Client: A phenylalanine sits amid the aspartates and glycines of one loop in my target, a plasmid pRiA4b Orf3-like domain-containing protein. My binder is a nanobody.

Target: MSLNTTAVRIKVSLKDVKPEVMRRLVVPVTLRLDRLHLTLQAAFGWTNSHLFEFFAGEVRWGIPDPDGDFGPQPIDARKARLSDIVQETGAKTIHYLYDFGDSWDHVIKLEKWFDNTTTEGLPLLLEAAGRCPPEDVGGAPGYAEYLDAIGDPAHPEHHHMRLWGPERFDPNVVDWTALEAAVNALSGGWKPRRRSTRLT

Starting binder: QLQLVESGGGLVQAGGSLRLSCTASGSASVMGWFRQGPGKEREFVASILWRIGRTYYVDSVKGRFTISRDNAKNTLYLQMNSLKSEDTAVYYCAALTSSKTPRYDHWGKGTRVTVSS

Consultant: That is target Phe70, which lies against binder Phe44, numbering each chain sequentially. All structures and binding effects here are computational predictions, with no experimental measurements behind them.

Client: Would the S29Y variant outcompete the starting binder for the target?

Consultant: No, it is predicted to lose badly. Binder Ser29 only grazes target Phe100 and Gly101, and with tyrosine the complex cannot be placed reliably. The ring may be too bulky beside that loop. The starting binder remains the current lead.

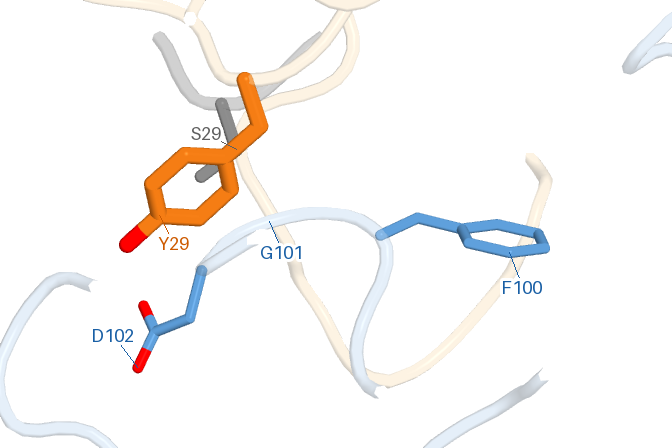
S29Y beside target Phe100, Gly101 and Asp102, with the old side chain gray, the new one orange and target residues blue. Each close-up shows one of several predicted models, with close polar atoms joined by dashes; the text counts only contacts that most of the models share.

Client: Does Y56Q outperform the current lead at binding?

Consultant: No, they are predicted to perform alike, so Tyr56 stays. It hydrogen-bonds to target Glu53 and leans on that residue and Arg60. Glutamine touches and hydrogen-bonds to Arg60 alone, while contacts elsewhere come and go, apparently an even trade.

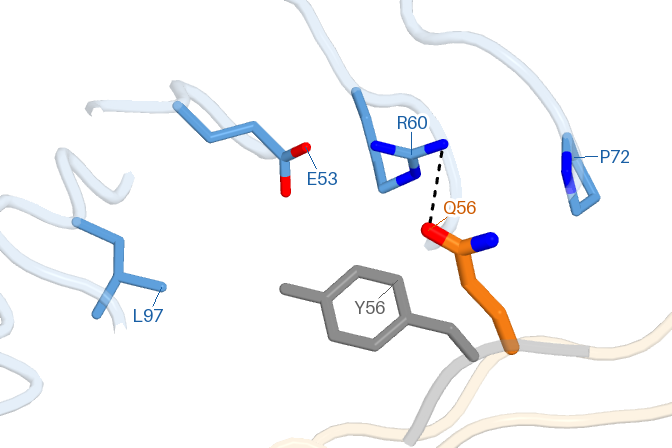
Y56Q with target Glu53, Arg60, Pro72 and Leu97.

Client: I'm thinking about I52N for the binder. Worth it?

Consultant: Probably not; binding is predicted to fall. Both side chains rest against target Ser103, so the contacts don't explain it. Asparagine may cost more to draw out of water. Ile52 stays.

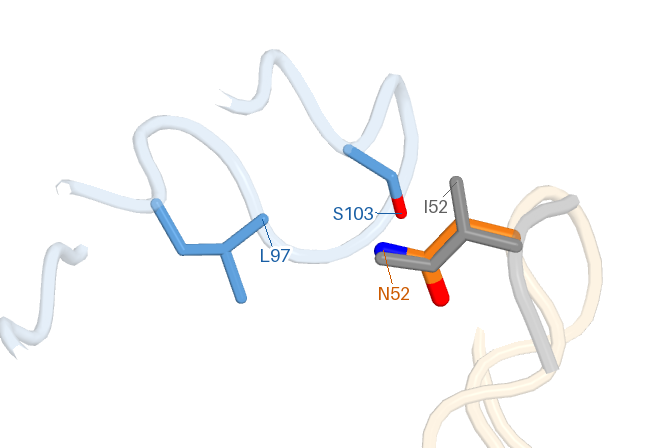
I52N with target Leu97 and Ser103.

Client: Would L96M+S99T+P102Y outcompete the current lead?

Consultant: Yes, it is expected to, and all three substitutions carry forward. Binder Met96 reaches target Phe70, whereas leucine had no lasting contact. Tyr102 keeps proline's contacts with target Leu51 and Phe70, adds Asp65 and Phe100, and forms a backbone-to-backbone hydrogen bond with Asp69. Binder Thr99 touches target Gly101, replacing serine's backbone bond to His50, and binder Lys100 also leaves that histidine. Better coverage of the target's nonpolar side chains may explain the gain, but no single substitution can take the credit.

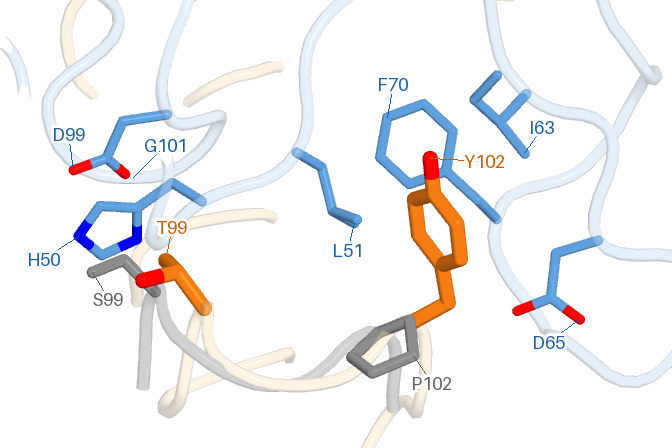
P102Y and S99T with target His50, Leu51, Asp65, Phe70 and Gly101.

Client: Does R54M bind better than the current lead?

Consultant: No, it is predicted to underperform by a wide margin. Binder Arg54 forms a salt bridge with target Glu53 and lies against Phe55. Methionine keeps only the Phe55 contact, and binder Tyr56 loses its packing against Glu53. The charge pair seems valuable despite the like charge of target Arg60 nearby, so arginine stays.

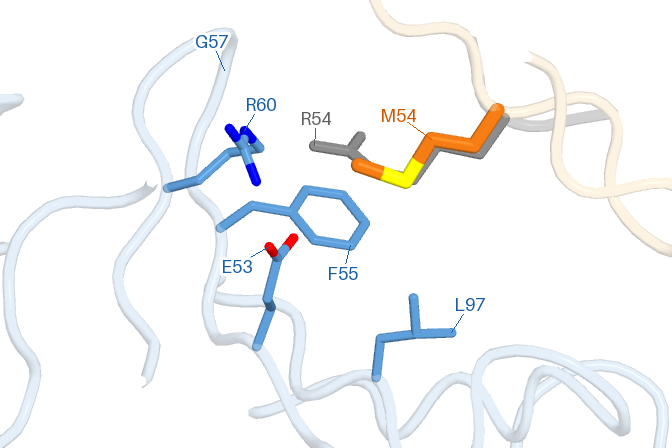
R54M with target Glu53, Phe55 and Arg60.

Client: Is Y104F worth making?

Consultant: Not for binding; no change is expected. Either residue presses against target Asp69 and hydrogen-bonds to it through the binder's backbone, so the hydroxyl looks dispensable. Binder Lys100 gains a bond to the backbone of target Ser49 without evident benefit. Tyr104 stays.

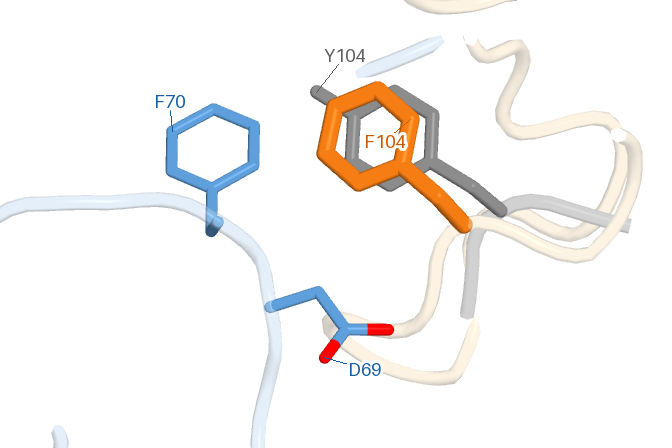
Y104F with target Asp69 and Phe70.

Client: Would L49S outcompete the current lead?

Consultant: No, a heavy loss is predicted. Binder Leu49 nestles against target Phe70 and Phe100, while serine holds no steady contact. Other binder residues pick up those rings, but binder Arg51 and Ile52 lose packing. A small polar side chain probably serves this greasy patch poorly, and leucine stays.

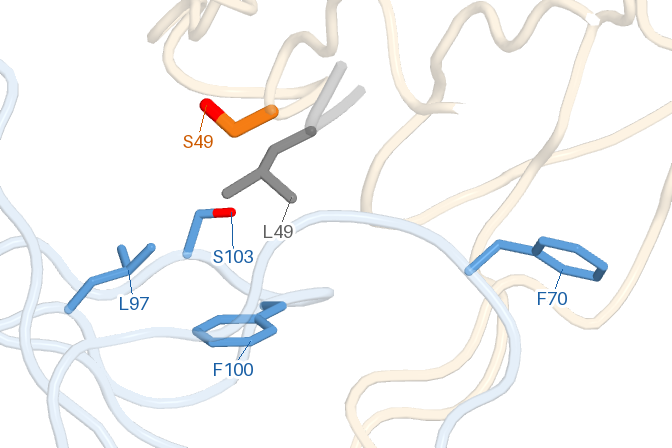
L49S with target Phe70, Leu97, Phe100 and Ser103.

Client: Does D105Q outperform the current lead?

Consultant: Yes, in the predictions it does, and it becomes the current lead. Neither residue steadily touches the target, so the effect looks indirect. Binder Lys62 regains a salt bridge with target Glu58, and binder Thr99 and Lys100 hydrogen-bond to the target backbone at Gly101 and Ser49, respectively. Shedding a negative charge may suit this acidic site.

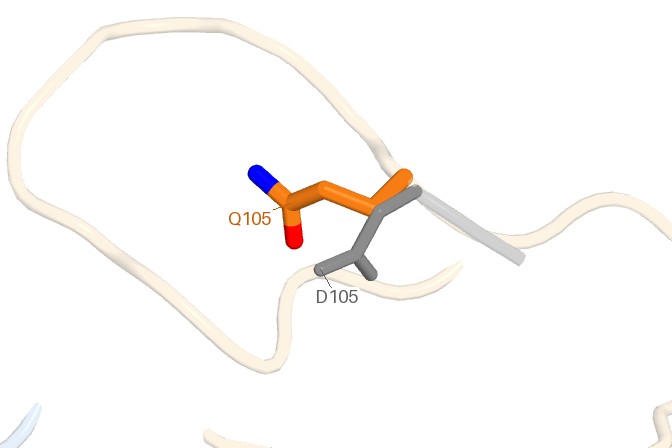
D105Q, with no target residue close enough to draw.

Client: I'm considering R51G+T99V+K100A. Worth it?

Consultant: Probably not; binding is predicted to fall sharply, so none is kept. Binder Arg51 hydrogen-bonds to the backbones of target Gly101 and Gly138 and touches Asp102, Gly138 and Pro141; glycine loses all of that. Val99 still meets target Gly101 but drops threonine's bond there and its contact with Phe100. Binder Ala100 gives up lysine's hold on target Ser49 and His50. This variant alone cannot show which loss matters most.

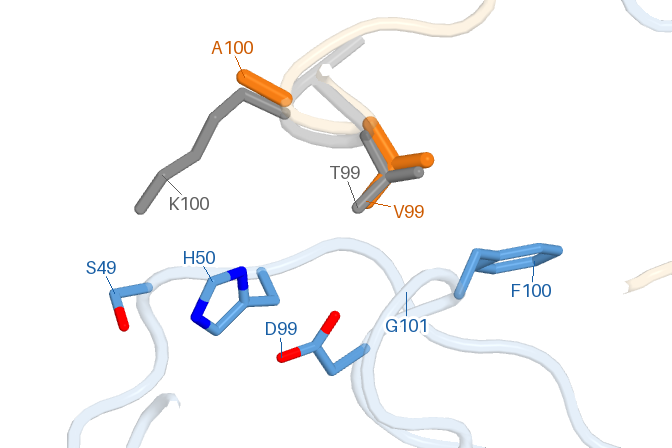
T99V and K100A with target Ser49, His50, Phe100 and Gly101.

Client: Would S29A outcompete the current lead?

Consultant: Plausibly not; they look evenly matched as modelled, and Ser29 stays. Serine and alanine both just brush target Phe100 and Gly101. Given the tyrosine result, small size seems to matter more than the hydroxyl.

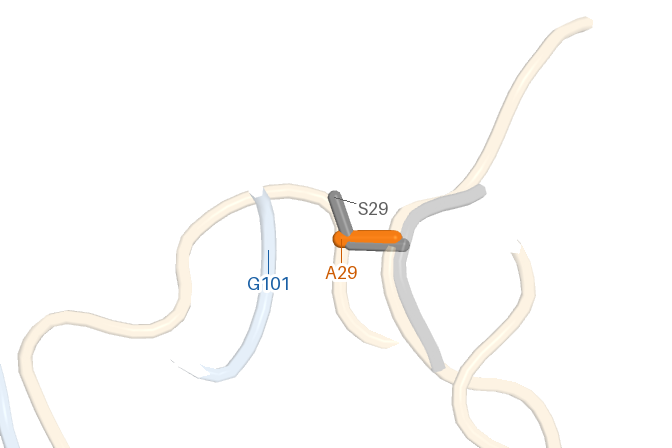
S29A beside target Gly101.

Client: Does V30A outperform the current lead?

Consultant: No, it is predicted to underperform, so valine stays. Binder Val30 lightly touches target Phe100. Alanine loses that contact, and binder Arg51 slips off target Pro141. Valine's bulk may help position the surrounding binder loops.

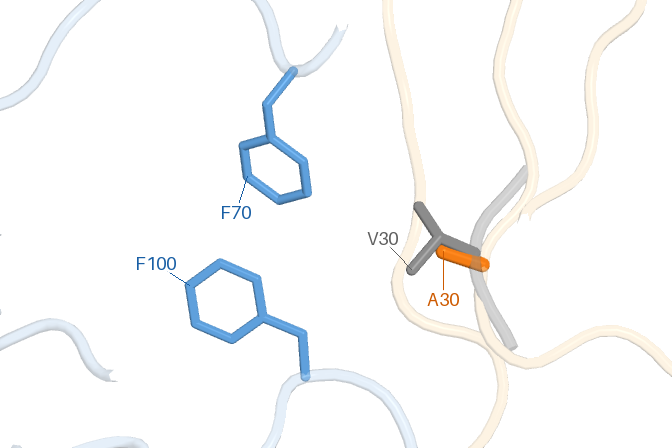
V30A with target Phe70 and Phe100.

Client: How about Y104R? Is it worthwhile?

Consultant: Probably not; a large drop in binding is predicted. Arginine loses tyrosine's packing and backbone bond with target Asp69, and the binder shifts its position, pulling its Phe44 off target Phe70 as its Val30 and Phe34 move in. An opposite charge does not guarantee a salt bridge, and the aromatic ring seems to be what seats this residue. Tyr104 stays.

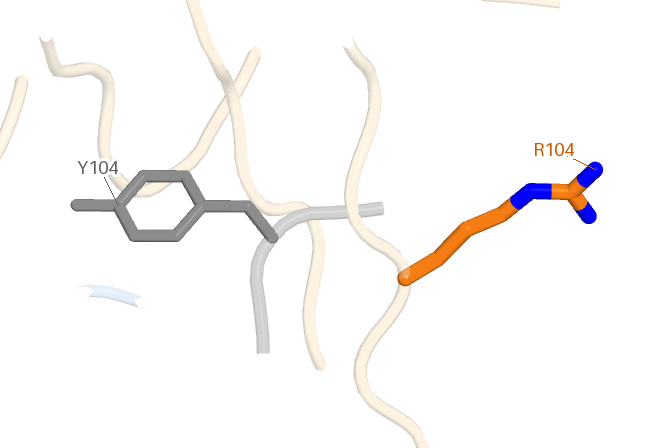
Y104R with the old binder overlaid on the new pose and no target residue close enough to draw.

Client: Would L49F outcompete the current lead?

Consultant: No, it is expected to lose, so leucine stays. In the current lead, Leu49 only skims target Leu97, Phe100 and Ser103. Phenylalanine sits more firmly against target Phe70, Leu97 and Phe100, but binder Arg51 rearranges, moving a hydrogen bond from target Gly101 to Asp102 and losing packing. The larger ring may gain its contacts at a neighbor's expense.

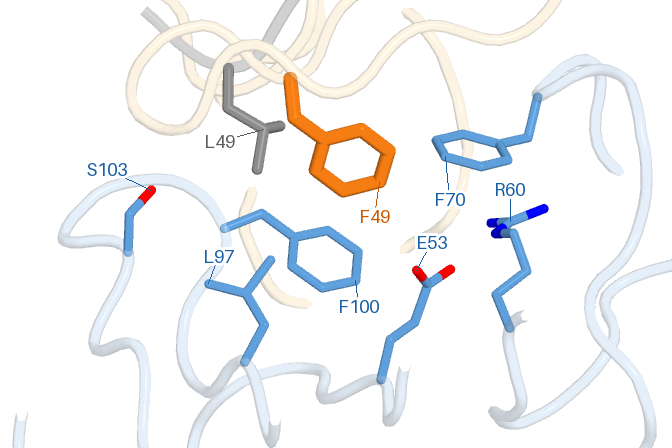
L49F with target Phe70, Leu97, Phe100 and Ser103.

Client: Does T99V alone outperform the current lead?

Consultant: No, their computed binding is alike, and Thr99 stays. Valine keeps the contacts with target Phe100 and Gly101 without the hydrogen bond, which therefore seems to add little. This points to R51G, K100A or the combination as the source of the earlier triple variant's loss.

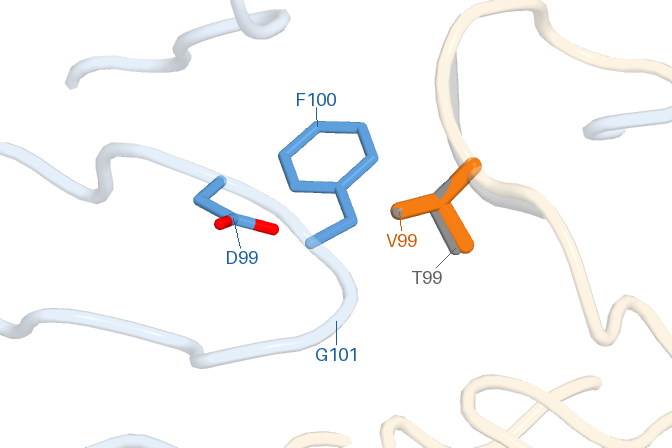
T99V with target Asp99, Phe100 and Gly101.

Client: I'm thinking about R51I. Worth it?

Consultant: Probably, yes. A gain in binding is predicted, and the substitution is kept. Isoleucine gives up arginine's hydrogen bonds to the target backbone and its contact with Gly138, but still lies against target Asp102 and Pro141. A compact nonpolar side chain may cover that surface at less cost in lost flexibility and hydration, whereas glycine leaves it bare.

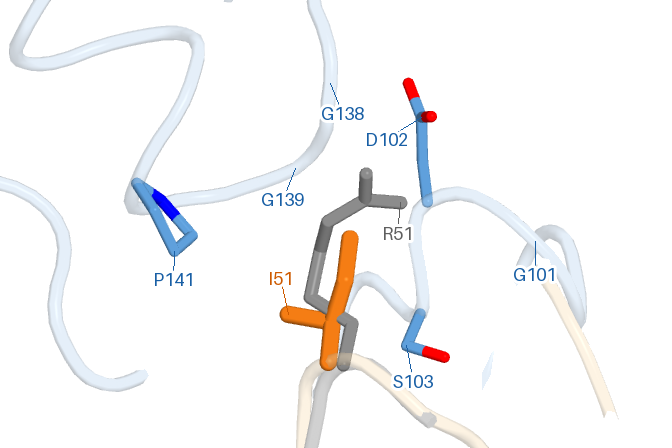
R51I with target Gly101, Asp102, Gly138 and Pro141.

Client: Which design is best overall?

Consultant: The one carrying R51I+L96M+S99T+P102Y+D105Q. It is predicted to bind far better than the starting binder, and its interface is modelled with confidence.

Final binder: QLQLVESGGGLVQAGGSLRLSCTASGSASVMGWFRQGPGKEREFVASILWIIGRTYYVDSVKGRFTISRDNAKNTLYLQMNSLKSEDTAVYYCAAMTSTKTYRYQHWGKGTRVTVSS

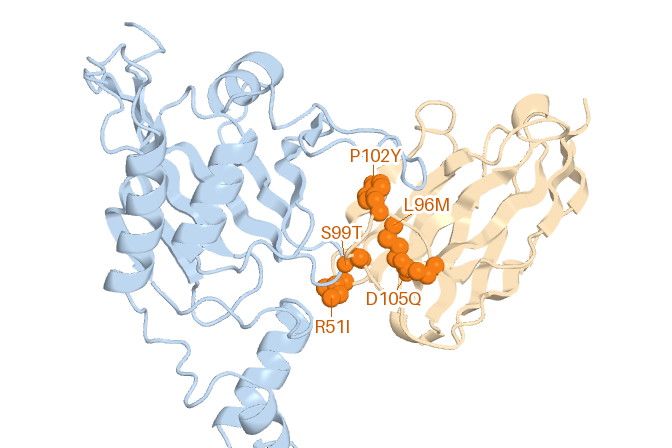
The whole final complex, with the target pale blue, the binder pale orange and side chains that differ from the start as orange spheres.

Client: So what does this target want from a binder?

Consultant: The predictions favor well-fitted nonpolar packing supported by a few charge pairs. Along the target's Asp65 to Pro72 loop, they favor aromatic binder residues: tyrosine or phenylalanine at 104, and Tyr102, though its benefit is seen only together with Met96 and Thr99. Binder Phe34 and Phe44 also line that loop but are never varied.

Near target Phe100 and its neighbors, the predictions favor leucine at binder position 49, valine at 30 and isoleucine at 51 and 52. They also favor binder Arg54 opposite target Glu53, and neutral glutamine over aspartate at binder position 105. Binder Lys62 and Lys100 add polar contacts whose individual worth is unknown. There is latitude for serine or alanine at binder position 29, tyrosine or glutamine at 56, and threonine or valine at 99.

In the binder, the predictions argue against a bulky ring at 29, shrinking 30, either serine or phenylalanine at 49, asparagine at 52, removing the charge at 54, arginine at 104, and stripping the side chains from 51 and 100 together.